Side-chain edits in a minibinder against a Micrurus AMP-binding enzyme domain

The target was an AMP-binding enzyme C-terminal domain-containing protein from Micrurus, possibly a single domain of it. Its site was a largely hydrophobic surface of strands and helices, bordered by loops rich in charged residues.

Target sequence: MDLFMFQNKHEAVAESAVIGYPHKIKGEGAYAFIVLKKGFKLSQENLASELQSLVSKEIAKYAAPDHVQVARHLPKTRSGKIMRRVLKNIVENKADELGDLTTLDDHDTVKEIIEGHKKLLQKDQSQ

Starting binder sequence: SKLSEESKAIVEVALVIFKNMKEVYEEPLKQKGGDDDSEEIRALIAATERAIKILTAILKADQ

Backbone model:
């Protein structure tokens, strides 16, 4: 059976990336980044809340992604590949260890993602 | 019974997230000599597959 035959086009999502990271309890955590298509407005907080509610009721609390960030853009090389290495370092709180960024198309994107990550961590600590 | 535009968008985003999560969780299992044959990763994959099935059914029923 060819699993890609069941993939659907997603009208709300322009781009996405999920980054795996070591997790003390689950073994591997999941951090999701979503770029919405123009015209769609979903707050990051509402999306995270609705995902958690839907998954907890129908599946299991541990199955939800551990973090969700809605971003304007994802970091890409000039060839258009998402730079998952950069995202993984940010997720693991190694933003000072990004290495050589000269191949990045847009350095402001990285700064925005780092700030979004910091805001998510601040909200988690205030709970 | 019909989803609002916002709810449909949330389900669509969720489906993309879970499909990507499945790929992330399966990566350790593909590597020979990897040290994670853990029940935790397999449980995550199974839960992710259930999420994909449920979300797909929700979108199909909304048509």
């Amino acid at each position: 059976m060819d699993l890609f035959m069941f993939q659907n086009k997603h009208e709300a999502v322009a781009e996405s990336a999920v980054i795996g990271y070591p997790h003390k309890i689950k073994g591997e955590g999941a951090y999701a980044f979503i770029v919405l298509k123009k015209g769609f407005k979903l707050s990051q907080e509402n999306l995270a809340s609705e995902l958690q509610s839907l998954v907890s009721k129908e599946i299991a609390k541990y199955a939800a992604p551990d973090h969700v960030q809605v971003a304007r853009h994802l970091p890409k090389t000039r060839s258009g590949k998402i730079m998952r290495r950069v995202l993984k370092n940010i997720v693991e709180n190694k933003a000072d260890e990004l290495g050589d960024l000269t191949t990045l198309d847009d350095h402001d994107t990285v700064k925005e993602i780092i700030e979004g990550h910091k805001k998510l961590l601040q909200k988690d600590q205030s709970q | 019974s019909k989803l609002s535009e916002e709810s449909k968008a949330i389900v669509e985003v969720a489906l993309v997230i879970f499909k990507n999560m499945k790929e992330v969780y399966e990566e350790p299992l593909k590597q020979k000599g990897g040290d994670d044959d853990s029940e935790e990763i397999r449980a995550l994959i199974a839960a992710t597959e259930r999420a994909i099935k449920i979300l797909t059914a929700i979108l199909k029923a909304d048509q």

The binder had 63 residues and met the target with two helices. Helix 1 crossed target V18, I34 and L51, while helix 2 lay against target K26, I59 and Y62. All structures were computed rather than measured, so every effect on binding should be read as a prediction. Each trial edited the best design so far, called the reference, and was compared with it.

Trial 1. E6K with S7G was a probable wash for binding. In helix 1, binder K6 still touched target L42 but lacked the glutamate's hydrogen bond to target N46, suggesting that this bond counted for little. Binder position 7 made no lasting contact as either residue. Neither edit was kept.

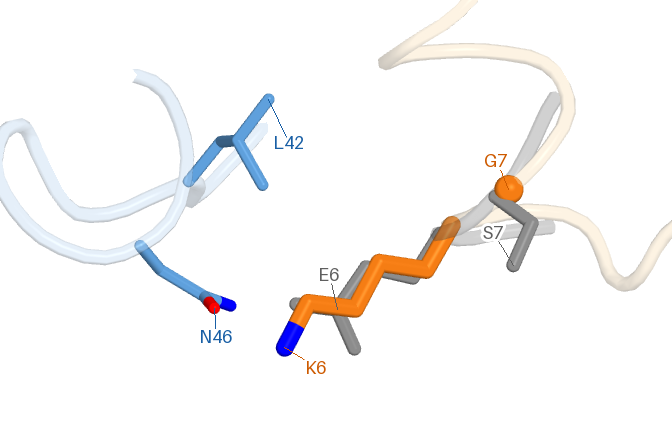
Binder edits E6K and S7G are shown with target L42 and N46, the old side chains in gray, the new in orange and the target residues in blue. Dashes in these pictures mark polar contacts in a single prediction; the text goes by what most predictions agree on, which may be fewer bonds.

Trial 2. Introducing N20H and A51R greatly decreased predicted affinity. Binder N20 had hydrogen-bonded to target S16 and rested on target V18, while binder A51 had only grazed target I59. The variant could not be placed reliably on the target. Either larger side chain may have been hard to accommodate, and both were dropped.

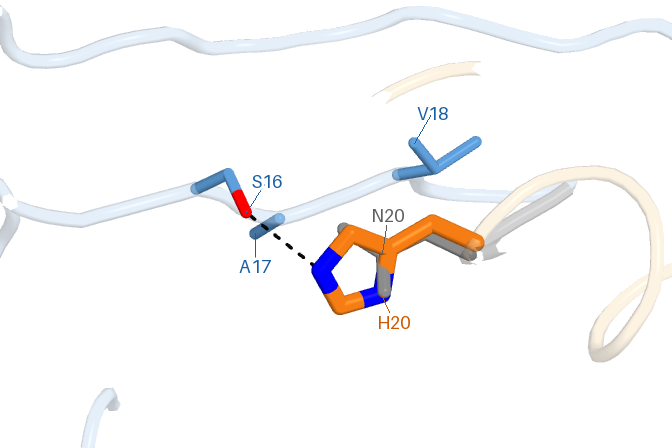
Binder edit N20H is shown with target S16, A17 and V18.

Trial 3. Next to the reference, the E5R and E40R variant was predicted to bind better. Neither glutamate had made much contact. In helix 1, binder R5 hydrogen-bonded to the backbone of target G39 and lay against target F40. In helix 2, binder R40 bonded to the backbone of target K24 and I25 and pressed against target I25 and K26. Arginine's reach and hydrogen-bond donors probably suited these loops. This variant became the reference.

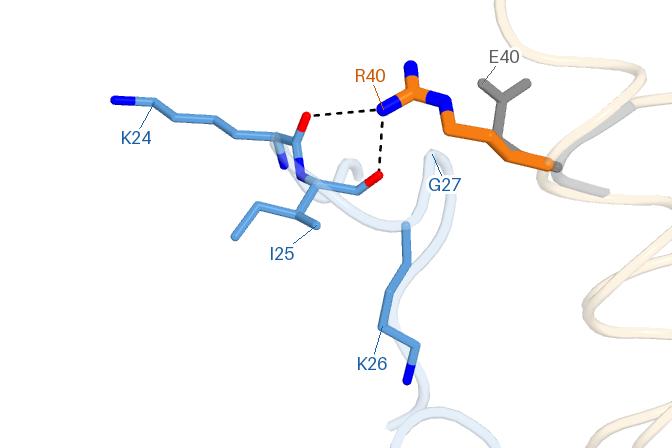
Binder edit E40R is shown with target K24, I25, K26 and G27.

Trial 4. Judged against the reference, the modelled hold of the I10D and E12K variant was far looser. Binder I10 had sat against target L42 and E50, and binder E12 had hydrogen-bonded to the backbone of target E11 and A12. No dependable bound arrangement emerged. An aspartate beside a leucine and a glutamate may have been costly, as may losing the backbone bonds. The reference stood.

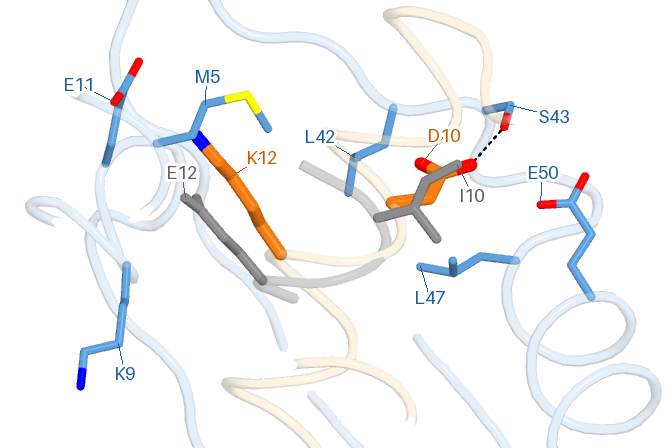
Binder edits I10D and E12K are shown with target E11, L42, L47 and E50.

Trial 5. E6W probably made no difference to binding. The tryptophan retained the contact with target L42 and added target K41, while contacts elsewhere were both gained and lost. Together with the earlier lysine, this suggested a tolerant position. The edit was not kept.

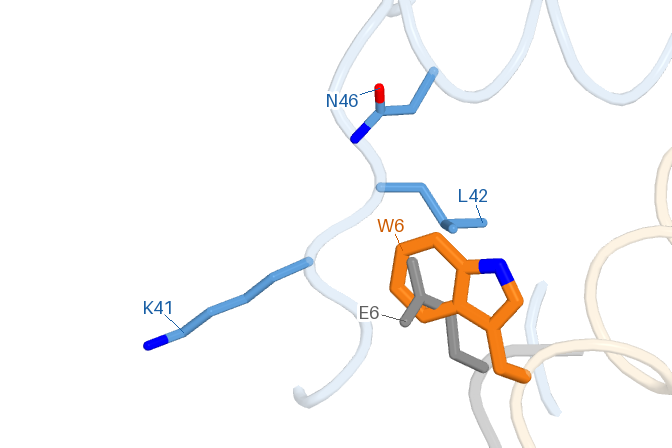
Binder edit E6W is shown with target K41, L42 and N46.

Trial 6. Introducing F18L, M21R and R40W sharply lowered predicted affinity. Binder F18 and M21 had together covered target V18, A30, V55 and P65, and the variant found no convincing placement. Plausible causes included burying a charge in that nonpolar patch, shrinking the phenylalanine and removing binder R40's backbone bonds. All three edits were dropped.

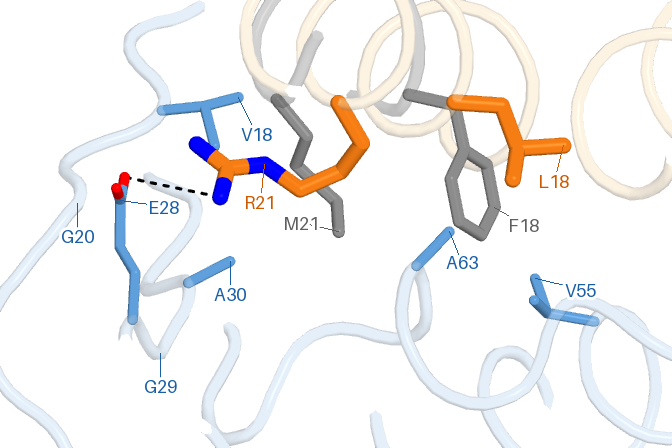
Binder edits M21R and F18L are shown with target V18, E28, A30 and V55.

Trial 7. The E12I, R50W and I54S variant was predicted to bind worse than the reference. Binder I12 touched target H10, but its side chain could not hydrogen-bond to that loop. In helix 2, both new residues lost steady contact with the target, giving up packing around target E58 and I59 and a backbone bond to the former. Either region could have explained the decline, and the reference stayed.

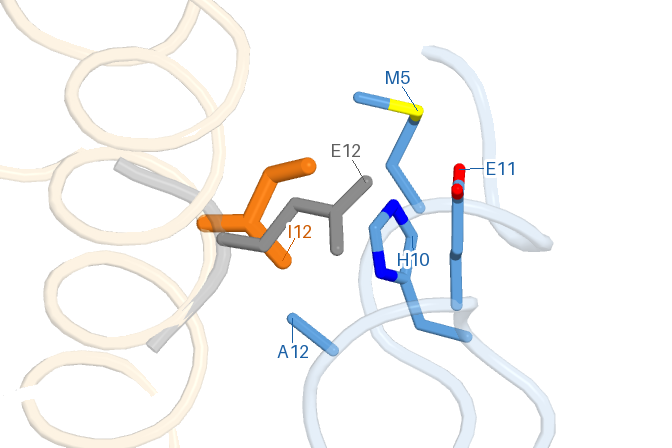
Binder edit E12I is shown with target H10, E11 and A12.

Trial 8. With K8R, I17V and N20E, the computed hold on the target was firmer. Binder E20 preserved the hydrogen bond to target S16 and added one to the backbone of target V18. Binder V17 kept the isoleucine's hydrophobic partners and gained target L51, whereas binder R8 lost the lysine's salt bridge to target E11. The extra bond to the strand may have helped, though no edit was tested alone. All three entered the reference.

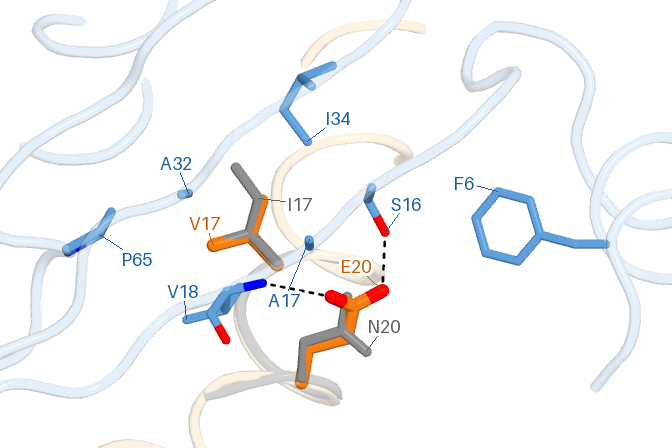
Binder edits I17V and N20E are shown with target S16, V18, A32, I34 and P65.

Trial 9. A51M, I54L and L55F were a probable impairment to binding. In helix 2, binder M51 reached target V55, E58 and I59, and binder F55 settled on target L54. However, binder L54 lost target I59, and binder A14 and V17 lost target L51. Added bulk on helix 2 may have eased helix 1 away from the target. None was kept.

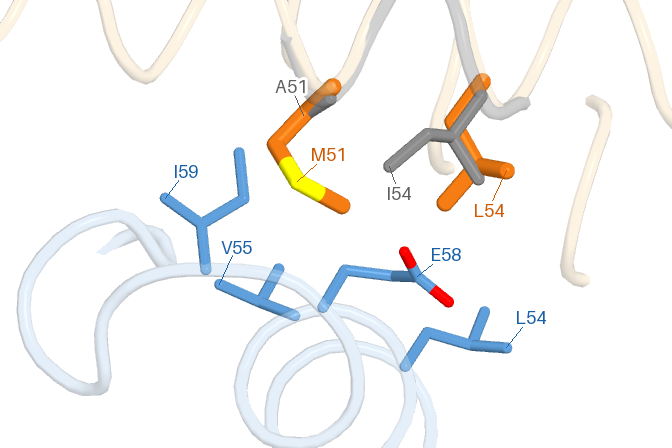
Binder edits A51M and I54L are shown with target L54, V55, E58 and I59.

Trial 10. Introducing V16L, E20V and L44R greatly reduced expected affinity. Binder V16 had nestled among target F6, H10 and V13, and binder L44 against target K26 and Y62. Valine could not reproduce binder E20's hydrogen bonds, and arginine may have been repelled by target K26, but the complex was too uncertain to show a cause. The edits were discarded.

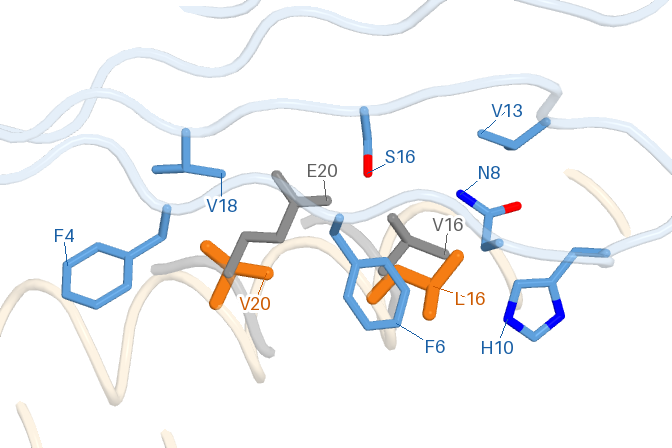
Binder edits E20V and V16L are shown with target F6, H10, V13, S16 and V18.

Trial 11. Next to the reference, the V13L, E20I and I41V variant was predicted to bind far worse. Binder V13 had fitted against target V13, I34 and L47, and binder I41 against target E28. No reliable binding mode emerged. Removing the polar group at binder position 20 was again a possible cause, as was crowding by the leucine. The reference was retained.

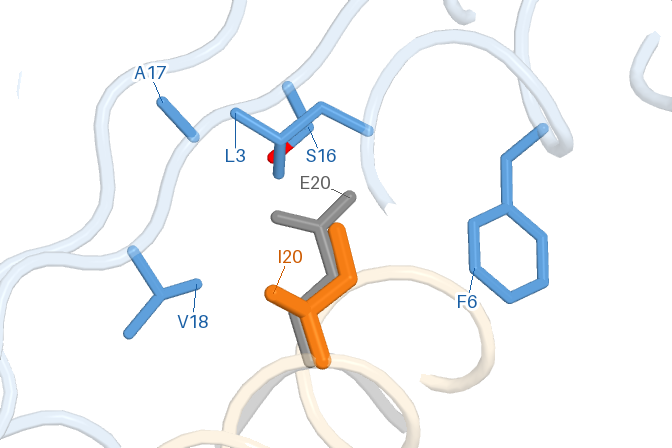
Binder edit E20I is shown with target F6, S16, A17 and V18.

Trial 12. The A43R variant's modelled hold was neither firmer nor looser than that of the reference. Both alanine and arginine at this helix 2 position only brushed target Y62, so the longer side chain apparently found no partner. It was not kept.

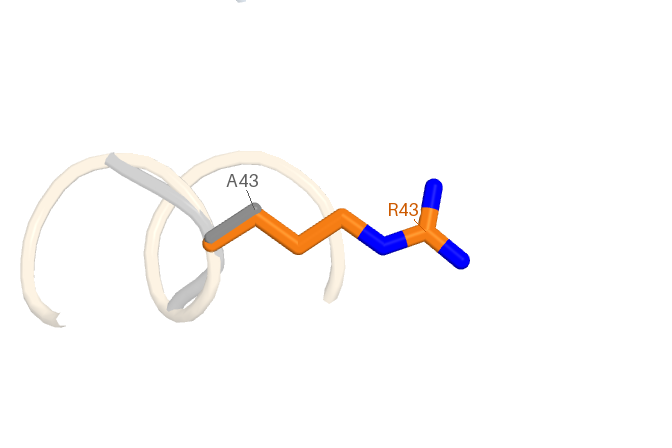
Binder edit A43R is shown, with no target residue near enough to be drawn.

Trial 13. E12K, L44T and I54E were a probable impairment to binding, and a large one. Binder K12 formed a salt bridge with target E11 but lost the backbone bonds to that loop. Binder T44 and E54 made only glancing contacts where leucine and isoleucine had been well seated. The new charge pair seemingly could not offset these losses, and the edits were dropped.

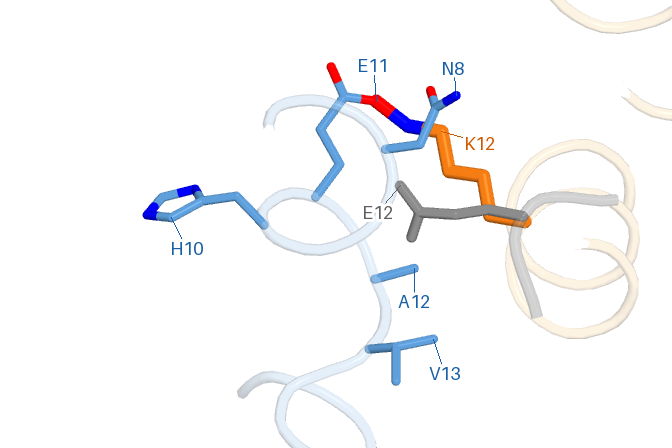
Binder edit E12K is shown with target N8, H10, E11 and A12.

Trial 14. Introducing Y25L, R40N and R50Y cut predicted affinity steeply. Binder N40, probably too short, lost the arginine's bonds to target K24 and I25. Binder L25 only skimmed target E28, where tyrosine had covered target E28 and A30, and binder position 50 shifted from target I59 to K57. The edits' separate effects were unknown, and none was kept.

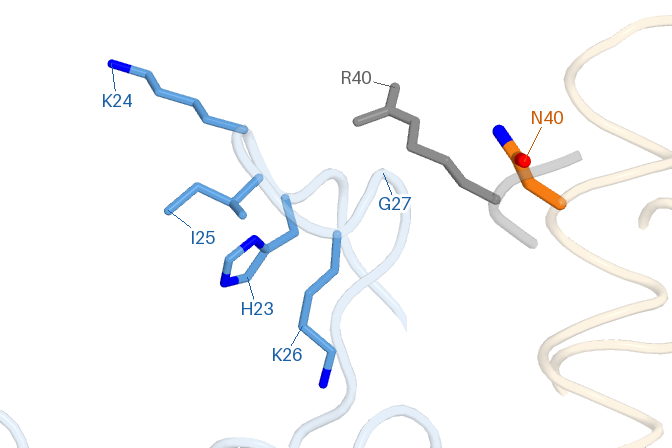
Binder edit R40N is shown with target K24, I25 and K26.

Trial 15. The I10R, A14F and V16Y variant was computed to bind far worse than the reference. Binder R10 gained a salt bridge to target E50, and binder F14 spread over target L47, E50, L51 and L54. Yet binder Y16 lost target F6 and H10, and binder E12 lost its bond to the backbone of target E11. The larger side chains may have unseated helix 1 despite their new contacts. The reference stood.

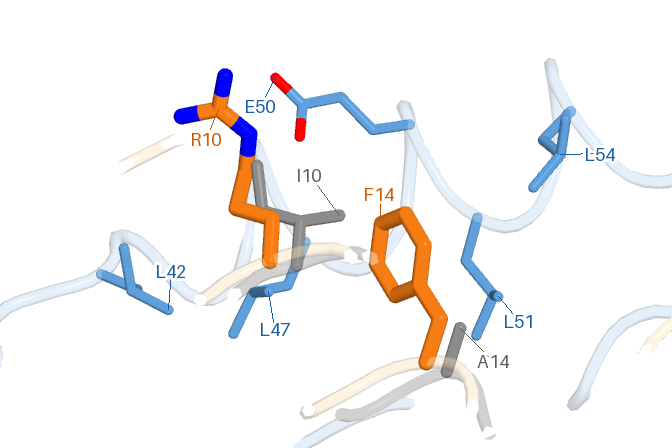
Binder edits I10R and A14F are shown with target L42, L47, E50, L51 and L54.

Trial 16. Judged against the reference, the P28A variant's predicted hold was firmer. Alanine touched target E28 just as proline had, and binder I41 gained target G27. These contacts explained little, but proline disrupts helical hydrogen bonding, so its removal may have steadied helix 1. This variant became the reference.

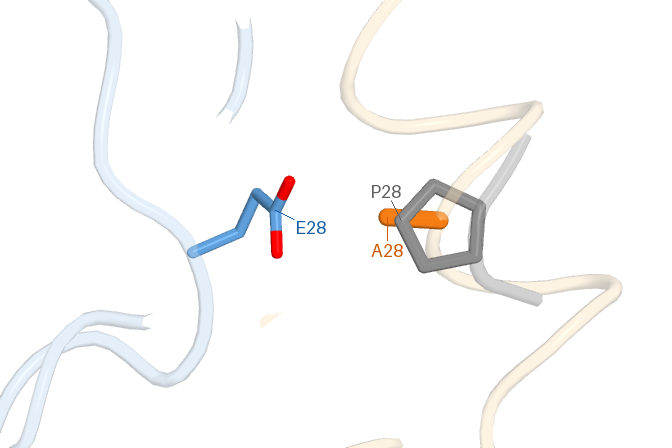
Binder edit P28A is shown with target E28.

Trial 17. R5F with E12H probably impaired binding. Binder F5 still lay on target F40 and binder H12 on target E11, but both positions lost their hydrogen bonds to the target backbone. Binder V16 also parted from target F6 and H10. Packing alone appeared a poor substitute at these loops, and neither edit was kept.

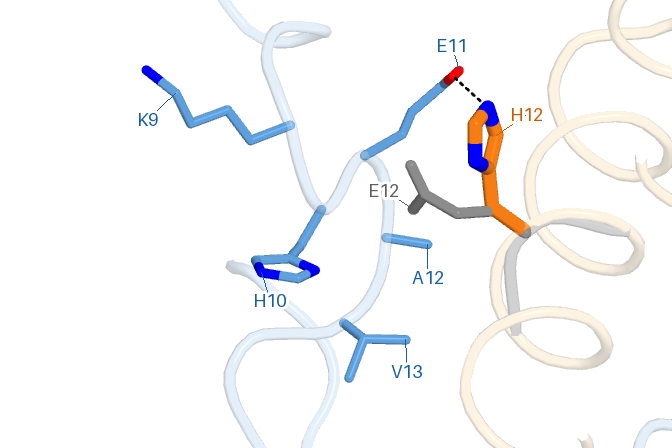
Binder edit E12H is shown with target H10, E11 and A12.

The best design overall came from trial 16 and carried E5R, K8R, I17V, N20E, P28A and E40R. It was predicted to bind far better than the starting binder, with a confidently modelled interface.

Final binder sequence: SKLSRESRAIVEVALVVFKEMKEVYEEALKQKGGDDDSERIRALIAATERAIKILTAILKADQ

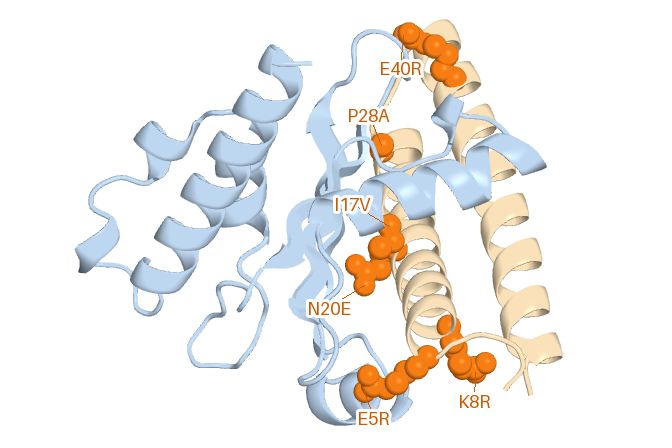
The whole final complex is shown with the target in pale blue, the binder in pale orange and the side chains that differ from the start as orange spheres.

Against this target, the predictions favored a hydrophobic face on helix 1, made of binder I10, V13, A14, V16, V17, F18 and M21. Binder L44 and I54 supported it from helix 2, against target Y62 and I59 respectively. Around that core, they favored side chains that hydrogen-bonded to the target backbone: arginine at binder positions 5 and 40, and glutamate at 12 and 20. Alanine was preferred to proline at binder position 28, the only gain traced to a single edit, while positions 6 and 43 tolerated what was tried.

The predictions disfavored variants that put charged or polar residues on the hydrophobic face, added bulk at binder positions 13, 14, 16 or 51, or gave up the backbone bonds, even when new packing or a salt bridge appeared. These cautions all came from combined edits, so they applied less certainly to any one position.